Reshaping an antibody interface against a bacterial MaoC-like protein

The target is a bacterial MaoC-like domain-containing protein, possibly a single domain of it: MKLDLKQLVMYAGASQDFNEIHYNFDVAKKAGFSRPIVHGMLTMALCIKEALKNLNAKPQDIKKVKARFINPILLEEDINFEIKEESPDKKIVIVICKKENGETATECKVELK

The starting design is an antibody Fv: VH: DVQLKQSGPGLVQPSQSLSITCTVSGFSLTEYAVHWVRQSPGKGLEWLGVIWSDGSTNYNAAFISRLTISKDNSKSQVFFKMNSLQANDTGIYYCGRERYFGAITYWGQGTSVTVSS VL: DIQMTQTTSSLSASLGDRVTISCRASQDIDNYLNWYQQKPDGTVKLLIYYAKYLQSGVPSRFSGSGSGTDYSLTISNLEQEDIATYFCQQDDESPETFGGGTKLEIK

Predicted structure:
């Protein structure tokens, strides 16, 4: 999947995280990126959505979520989600967001009640 | 097969530095975190710190002033350096690969370190 | 820091016995509790993660239980290869902390 500039701007408004690296090309370039980078919390939300789909669960079933932000995701970069691990009772899932180059962007652990 | 092999000196003089190299195989340092744990007669098992897949570190506050963990991803090596060793730093030092979020699944063989005067 | 207490430092048992090793946390750790086996030669292995899940390759005679602050490792049908020191460890909060260990011997 890809995230476009409209989605990043809308998420900045929704989250109140207005760090300009997420939508200002000049700020991103000064920070060493070719284009704006995706908010970590937006990536985490997408990992949670994938976990709930895999578990056939609803947001209110979530007990705990942990995320580790490893590599930034560029605007319009292709990303995919992999279920790396699932507990035998299906109460814990590890979702990995990967970039097209094979690098891990985000590791996410979702635990159900 | 996942392996972590440790090298480094076994005998260290007081106030000297300890350096241990953990050479890993069967996994990439760009995908897994590596932890360091020691076992001493006085304190048992103590977590010392971690180096994450992105190269950032987190140290136990008790050791932060004298501990440096670094790595070379292309050589599959993690480097542990602790300065200003004292007698109570005598023990066995382990590196270990994290299971995603927490548990240390695979451990190195340990490096026995004696600090003698 | 979360303190982990294993009140039994040494335990002696016979082959075929069922033994239980206890671990107490100084606060609720929400099942973020792992068990490790350290053999006499210093080799360390993960046995149980998240209080109750068996690590791949670990014999089914090992099991973990508990919640909140009180956790247990149970070894059913004790075998000679189970001579080791057993450590609990919490990974709920940094720094991760370990219990003092329980040394298991065959009498």
């Amino acid at each position: 999947m890809k995230l476009d500039l409209k989605q990043l701007v809308m998420y900045a408004g929704a989250s109140q995280d207005f760090n300009e690296i997420h939508y200002n090309f000049d700020v991103a370039k000064k920070a060493g990126f070719s284009r704006p980078i995706v908010h970590g919390m937006l990536t985490m939300a997408l990992c949670i959505k994938e976990a709930l789909k895999n578990l056939n669960a609803k947001p209110q079933d979530i007990k705990k979520v942990k995320a580790r932000f490893i590599n930034p995701i560029l605007l319009e970069e292709d990303i995919n989600f992999e279920i790396k691990e699932e507990s035998p009772d299906k109460k814990i899932v590890i979702v990995i967001c990967k970039k097209e180059n094979g690098e891990t962007a985000t590791e996410c652990k979702v635990e159900l009640k | 097969d996942v392996q972590l092999k440790q090298s480094g000196p076994g005998l260290v003089q007081p106030s000297q530095s300890l350096s241990i190299t953990c050479t890993v195989s069967g996994f990439s340092l760009t995908e897994y975190a590596v932890h360091w744990v020691r076992q001493s007669p006085g304190k048992g098992l103590e977590w010392l710190g971690v180096i994450w897949s992105d190269g950032s570190t987190n140290y136990n506050a008790a050791f932060i002033s004298r501990l440096t963990i670094s790595k070379d991803n292309s050589k599959s090596q993690v480097f542990f350096k602790m300065n200003s060793l004292q007698a109570n730093d005598t023990g066995i030092y382990y590196c270990g690969r994290e299971r995603y979020f927490g548990a240390i699944t695979y451990w190195g063989q340990g490096t026995s370190v004696t600090v003698s005067s | 820091d979360i303190q982990m207490t294993q009140t039994t430092s040494s335990l002696s048992a016979s082959l075929g016995d069922r033994v239980t090793i206890s671990c107490r946390a100084s606060q609720d750790i929400d099942n973020y509790l792992n068990w490790y086996q350290q053999k006499p030669d210093g080799t360390v292995k993960l046995l149980i993660y998240y209080a109750k899940y068996l690590q791949s390759g670990v014999p089914s005679r090992f099991s973990g239980s508990g919640s909140g602050t009180d956790y247990s490792l149970t070894i059913s049908n004790l075998e000679q290869e189970d001579i080791a020191t057993y450590f609990c460890q919490q990974d709920d909060e940094s720094p991760e902390t370990f219990g003092g260990g329980t040394k298991l011997e065959i009498k």

Residues are numbered sequentially along each chain, without an antibody numbering scheme. Every structure and binding outcome here is a computed prediction, with no experimental affinity data behind it.

The Fv sits across target strands and neighbouring loops rich in charged residues. In CDR-H3, heavy-chain F101 lies against target K66, A67, R68, I94, E107, C108 and K109, while Y100 covers target K84, I94, I96 and E107. Heavy-chain E31, E98 and R99 form salt bridges with target K98, R68 and E85, respectively, and heavy-chain W52 and D54 meet target R68 and I70. Light-chain CDR-L1 faces target K63, K66 and E111, and CDR-L2 reaches target K109 and the stretch from S87 to I92.

Each variant is built on, and compared with, the best design so far, called the incumbent.

1. Versus the starting design, the light-chain Y32->H variant is probably the stronger binder. In CDR-L1, tyrosine rests against target K66, whereas histidine lies against K64 and hydrogen-bonds to E111. A smaller polar ring seems to suit this charged patch, even though heavy-chain F101 loses touch with target I94. H32 is carried forward.

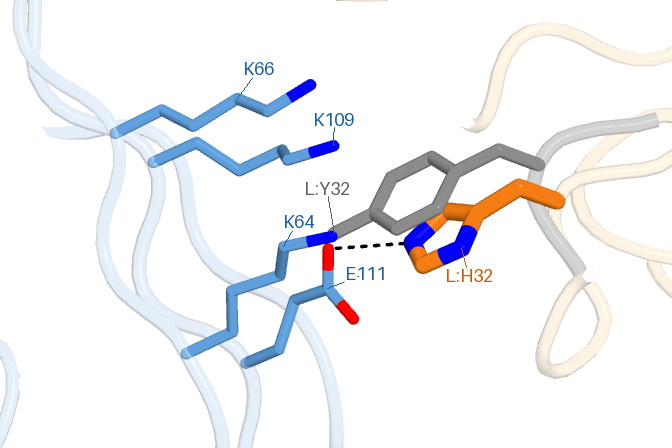
Light-chain Y32->H near target K64, K66, K109 and E111, with the old side chain in gray, the new one in orange and target residues in blue. In every panel, a dashed line is a polar contact in that particular model; the text follows the consensus of the predictions, so the two can differ.

2. With heavy-chain D54->N, predicted engagement of the target intensifies. In CDR-H2, the aspartate only grazes target I70, but asparagine settles against this loop residue and hydrogen-bonds to its backbone. An amide can donate a hydrogen bond where a carboxylate cannot, which plausibly explains the gain. N54 is kept.

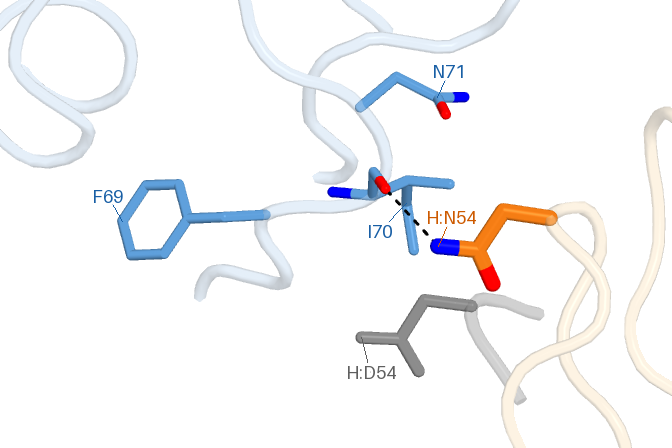
Heavy-chain D54->N beside target F69, I70 and N71.

3. For the heavy-chain F101->Q variant, binding probably deteriorates sharply. Phenylalanine spans the target strands bearing K66 to R68 and E107 to K109, and with glutamine the complex cannot be modelled reliably. A polar amide is presumably a poor substitute for a hydrophobic ring lying among the aliphatic stems of lysines and an arginine. The incumbent stays.

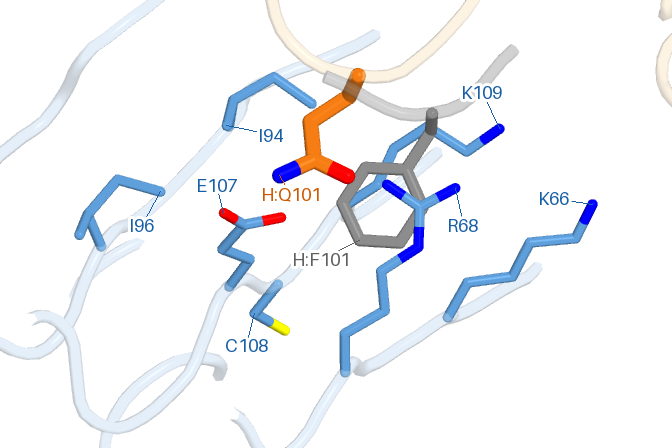
Heavy-chain F101->Q, laid onto the earlier design's pose, with target K66, R68, I94, I96, E107, C108 and K109.

4. What heavy-chain R99->M produces is essentially unaltered predicted binding. Arginine in CDR-H3 leans on target E85 and pairs with its charge, while methionine makes no lasting contact. The salt bridge therefore appears dispensable, as solvent-exposed ones often are. R99 remains.

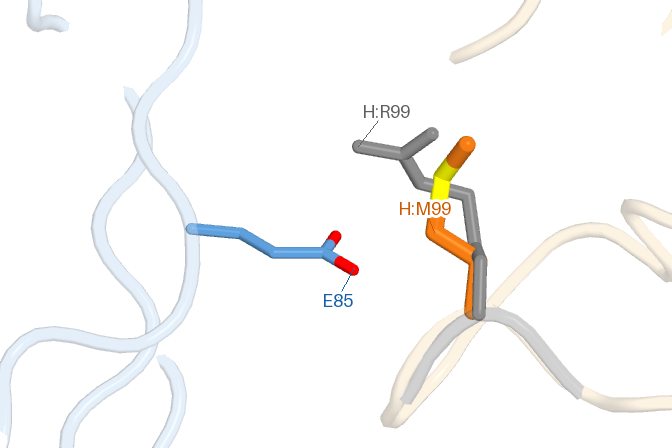
Heavy-chain R99->M near target E85.

5. The heavy-chain T30->I variant should bind about as well as the incumbent. This CDR-H1 threonine skims target T104, and isoleucine only skims G102 and T104, so the added hydrophobic bulk seems to find little to cover. Light-chain D30 gains a salt bridge to target K64 and light-chain Y50 reaches E111, without evident benefit. The replacement is dropped.

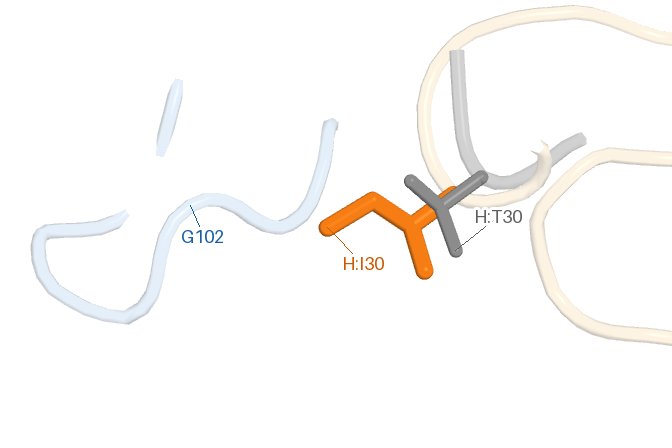
Heavy-chain T30->I near target G102.

6. The short version for heavy-chain F101->V with light-chain D30->Q and Y49->E: likely much worse binding. No trustworthy pose emerges, so the new contacts are unknown. Valine is far smaller than the central phenylalanine, glutamine removes the charge that pairs with target K63, and glutamate puts a charge at a framework position that brushes target S87 and P88. Any of these could contribute, and none is kept.

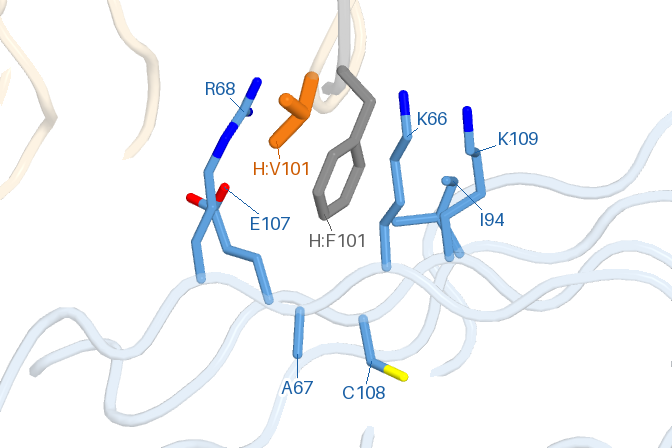
Heavy-chain F101->V, laid onto the earlier design's pose, with target K66, A67, R68, I94, E107, C108 and K109.

7. Versus the incumbent, the light-chain Y50->Q variant is probably an equally good binder. In CDR-L2, tyrosine lies against target I92 and K109 and hydrogen-bonds to K109. Glutamine retains the I92 contact and that hydrogen bond and adds another to E111, apparently compensating for the lost ring. Y50 stays.

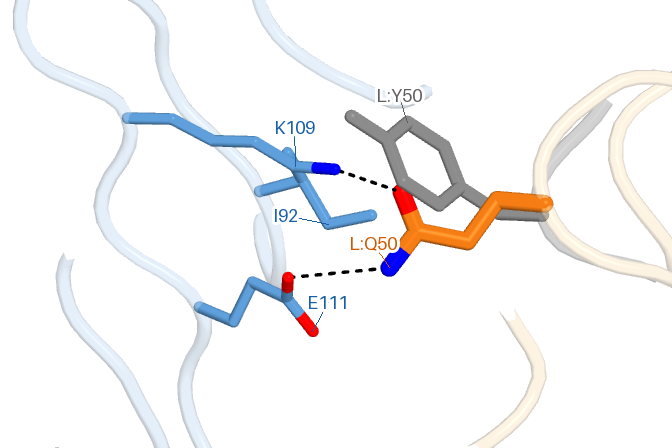
Light-chain Y50->Q with target I92, K109 and E111.

8. With heavy-chain R99->N, predicted engagement wanes steeply. Asparagine hardly reaches target E85, yet losing the salt bridge is an insufficient explanation, since methionine loses it harmlessly. Here the rest of CDR-H3 also rearranges: Y100 and F101 gain contacts with target E85, F101 leaves target K66 and meets S87, and E98 loses its salt bridge to target R68. A long side chain at position 99 may help hold the loop in place. The incumbent stands.

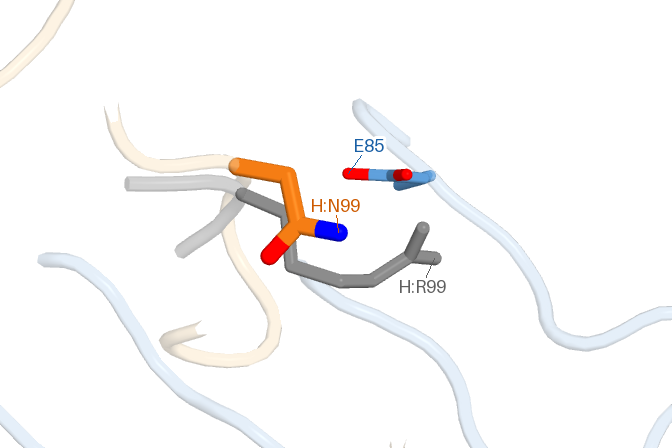
Heavy-chain R99->N near target E85.

9. For the variant combining heavy-chain A33->H and S53->T, binding probably improves. In CDR-H1, alanine makes no consistent contact, while histidine reaches target E107 and hydrogen-bonds to it. In CDR-H2, serine brushes target I70 and E107, and threonine brushes only I70. Light-chain D30 also gains a salt bridge to target K64. A hydrogen-bond donor facing a glutamate makes chemical sense, but neither replacement is tested alone, so they share the credit. Both are carried forward.

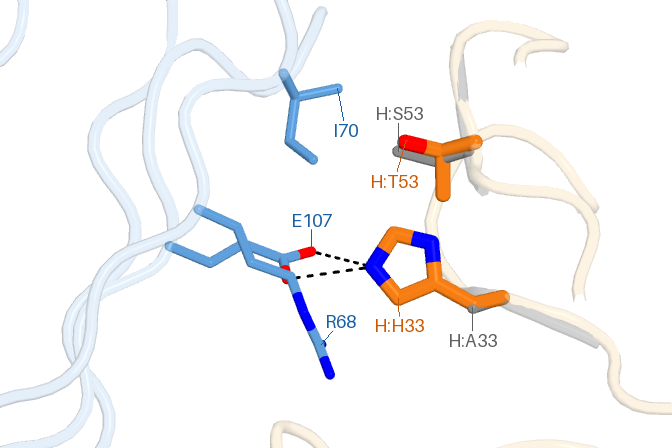
Heavy-chain A33->H and S53->T with target R68, I70 and E107.

10. What heavy-chain F101->L produces is little change in predicted binding. Leucine gives up target K66 and A67 but holds R68, E107, C108 and K109, with a backbone hydrogen bond to K109. Nearby, heavy-chain H33 meets target I70, and light-chain D91 gains a backbone hydrogen bond with target K66. Set beside the glutamine result, this suggests that hydrophobic bulk matters more than aromaticity. F101 stays in the incumbent.

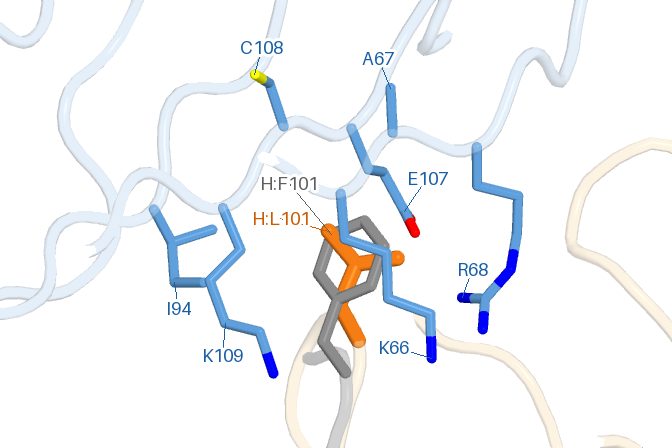
Heavy-chain F101->L with target K66, A67, R68, I94, E107, C108 and K109.

11. The light-chain D92->I variant should bind roughly as well as the incumbent. The CDR-L3 aspartate forms a salt bridge with target K64, whereas isoleucine merely grazes K66. Elsewhere, heavy-chain E31 pairs with target K84, and light-chain D30 is no longer close to the like charge of target E111. These shifts may offset the loss, or the original bridge may contribute little. D92 is retained.

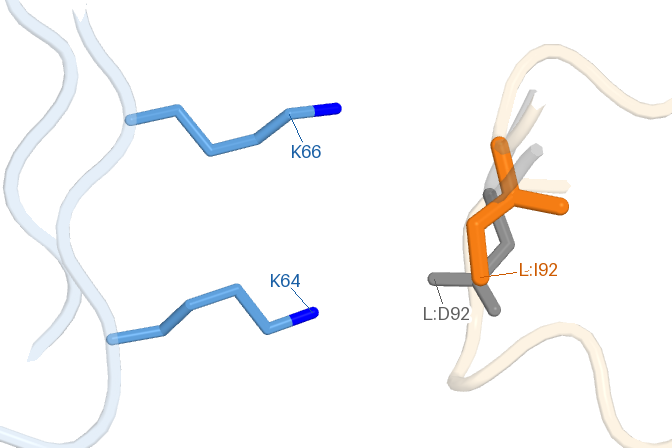
Light-chain D92->I near target K64 and K66.

12. The short version for heavy-chain F101->L with light-chain H32->E and E96->W: likely better binding. Leucine covers the same target residues as phenylalanine and adds a backbone hydrogen bond with K66. Light-chain E32 trades histidine's hydrogen bond to target E111 for salt bridges with K64, K66 and K109, a natural match for this lysine cluster. In CDR-L3, E96 has no stable contact and W96 just reaches target R68. Heavy-chain N54 also gains a hydrogen bond to target N71, while light-chain D30 loses its bridge to target K63. Since leucine alone is neutral, the gain probably involves the light-chain replacements, whose effects are not separated. All three are carried forward.

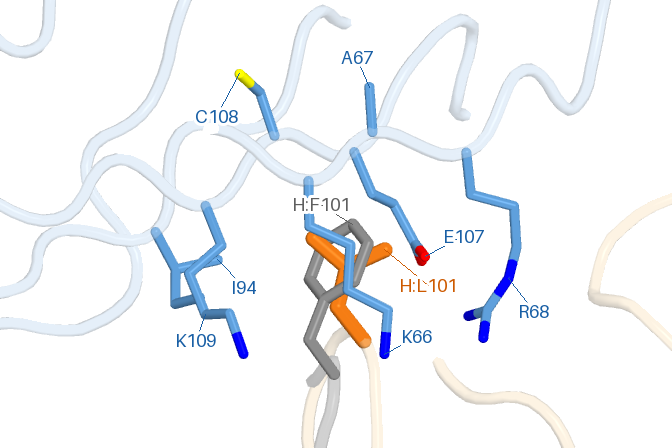
Heavy-chain F101->L with target K66, A67, R68, I94, E107, C108 and K109.

13. Versus the incumbent, the variant with heavy-chain E31->L and T53->Y plus light-chain Y50->R is probably a far weaker binder. Heavy-chain L31 loses glutamate's faint contacts with target K84 and K98. Heavy-chain Y53 goes beyond threonine's light touch, lying against target I70 and T104 and hydrogen-bonding to N71 and the T104 backbone. Light-chain R50 keeps target I92 and turns tyrosine's hydrogen bond to E111 into a salt bridge, but sits close to K63, K64 and K109. Repulsion is plausible, although heavy-chain H33 and L101 also lose contacts and no replacement is isolated. None is adopted.

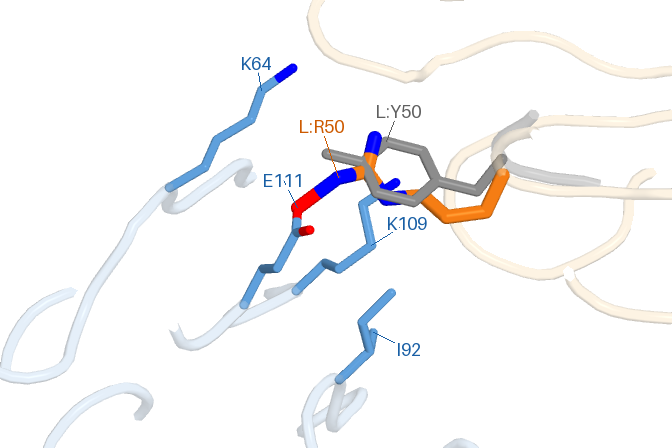
Light-chain Y50->R with target K64, I92, K109 and E111.

14. With heavy-chain N54->V and L101->Q, predicted engagement wanes. Valine touches target I70 and E103 but cannot reproduce asparagine's hydrogen bonds to the I70 backbone and N71. Glutamine meets only target I94 and K109, leaving most of leucine's footprint uncovered. Both losses fit earlier results at these positions, though their shares are unknown. The incumbent stays.

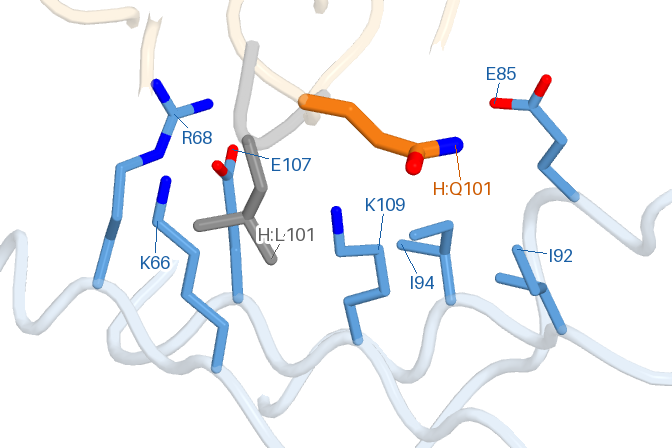
Heavy-chain L101->Q with target K66, R68, E85, I92, I94, E107 and K109.

15. For heavy-chain Y100->W and L101->R with light-chain D91->N, binding probably deteriorates. Tryptophan keeps tyrosine's contacts with target K84, I94 and I96, exchanging E85 for E107. Arginine abandons leucine's site and touches only target I94, perhaps because K66, R68 and K109 make that site unwelcoming to a positive charge. In CDR-L3, N91 loses aspartate's salt bridge and backbone hydrogen bond with target K66. The cost cannot be assigned to one replacement, and all are discarded.

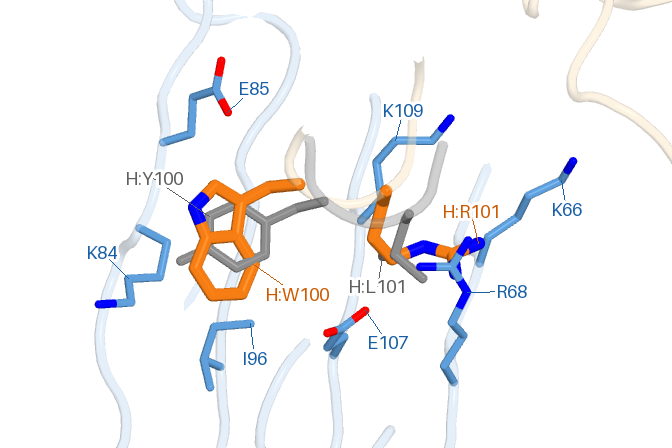
Heavy-chain L101->R and Y100->W with target K66, R68, K84, E85, I96, E107 and K109.

The best design is variant 12, which has a confidently modelled interface and is predicted to bind far better than the start. It carries heavy-chain A33->H, S53->T, D54->N and F101->L, with light-chain Y32->E and E96->W.

Its sequence is: VH: DVQLKQSGPGLVQPSQSLSITCTVSGFSLTEYHVHWVRQSPGKGLEWLGVIWTNGSTNYNAAFISRLTISKDNSKSQVFFKMNSLQANDTGIYYCGRERYLGAITYWGQGTSVTVSS VL: DIQMTQTTSSLSASLGDRVTISCRASQDIDNELNWYQQKPDGTVKLLIYYAKYLQSGVPSRFSGSGSGTDYSLTISNLEQEDIATYFCQQDDESPWTFGGGTKLEIK

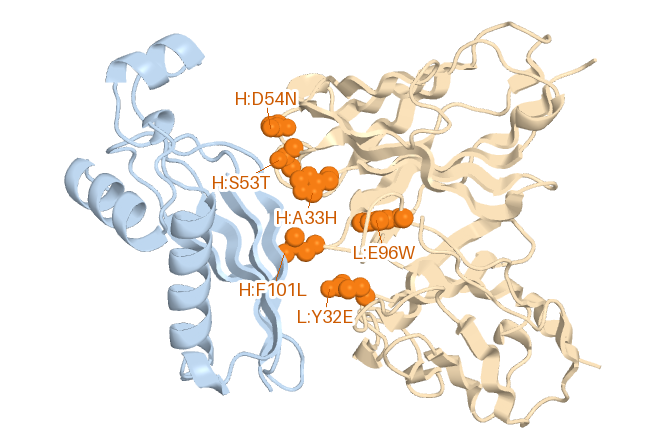
The final complex, with the target in pale blue, the binder in pale orange and side chains that differ from the start as orange spheres.

For this target, the predictions favor a sizeable hydrophobic residue, phenylalanine or leucine, at heavy-chain 101, between target R68 and K109. Beside it they favor a long side chain at heavy-chain 99, and every incumbent keeps heavy-chain Y100 over target I94 and I96. They favor asparagine at heavy-chain 54 for the target I70 backbone and, with less certain individual credit, histidine at heavy-chain 33 for target E107. The target's K64, K66 and K109 appear best met by acidic residues, such as light-chain E32, D30 and D91, with a neutral hydrogen-bonding residue at light-chain 50.

The predictions argue against glutamine at heavy-chain 101 and asparagine at heavy-chain 99. Evidence from combined replacements also cautions against valine or arginine at heavy-chain 101 and against positive charge facing the lysine cluster. Added hydrophobic bulk at heavy-chain 30 or light-chain 92 brings no predicted gain.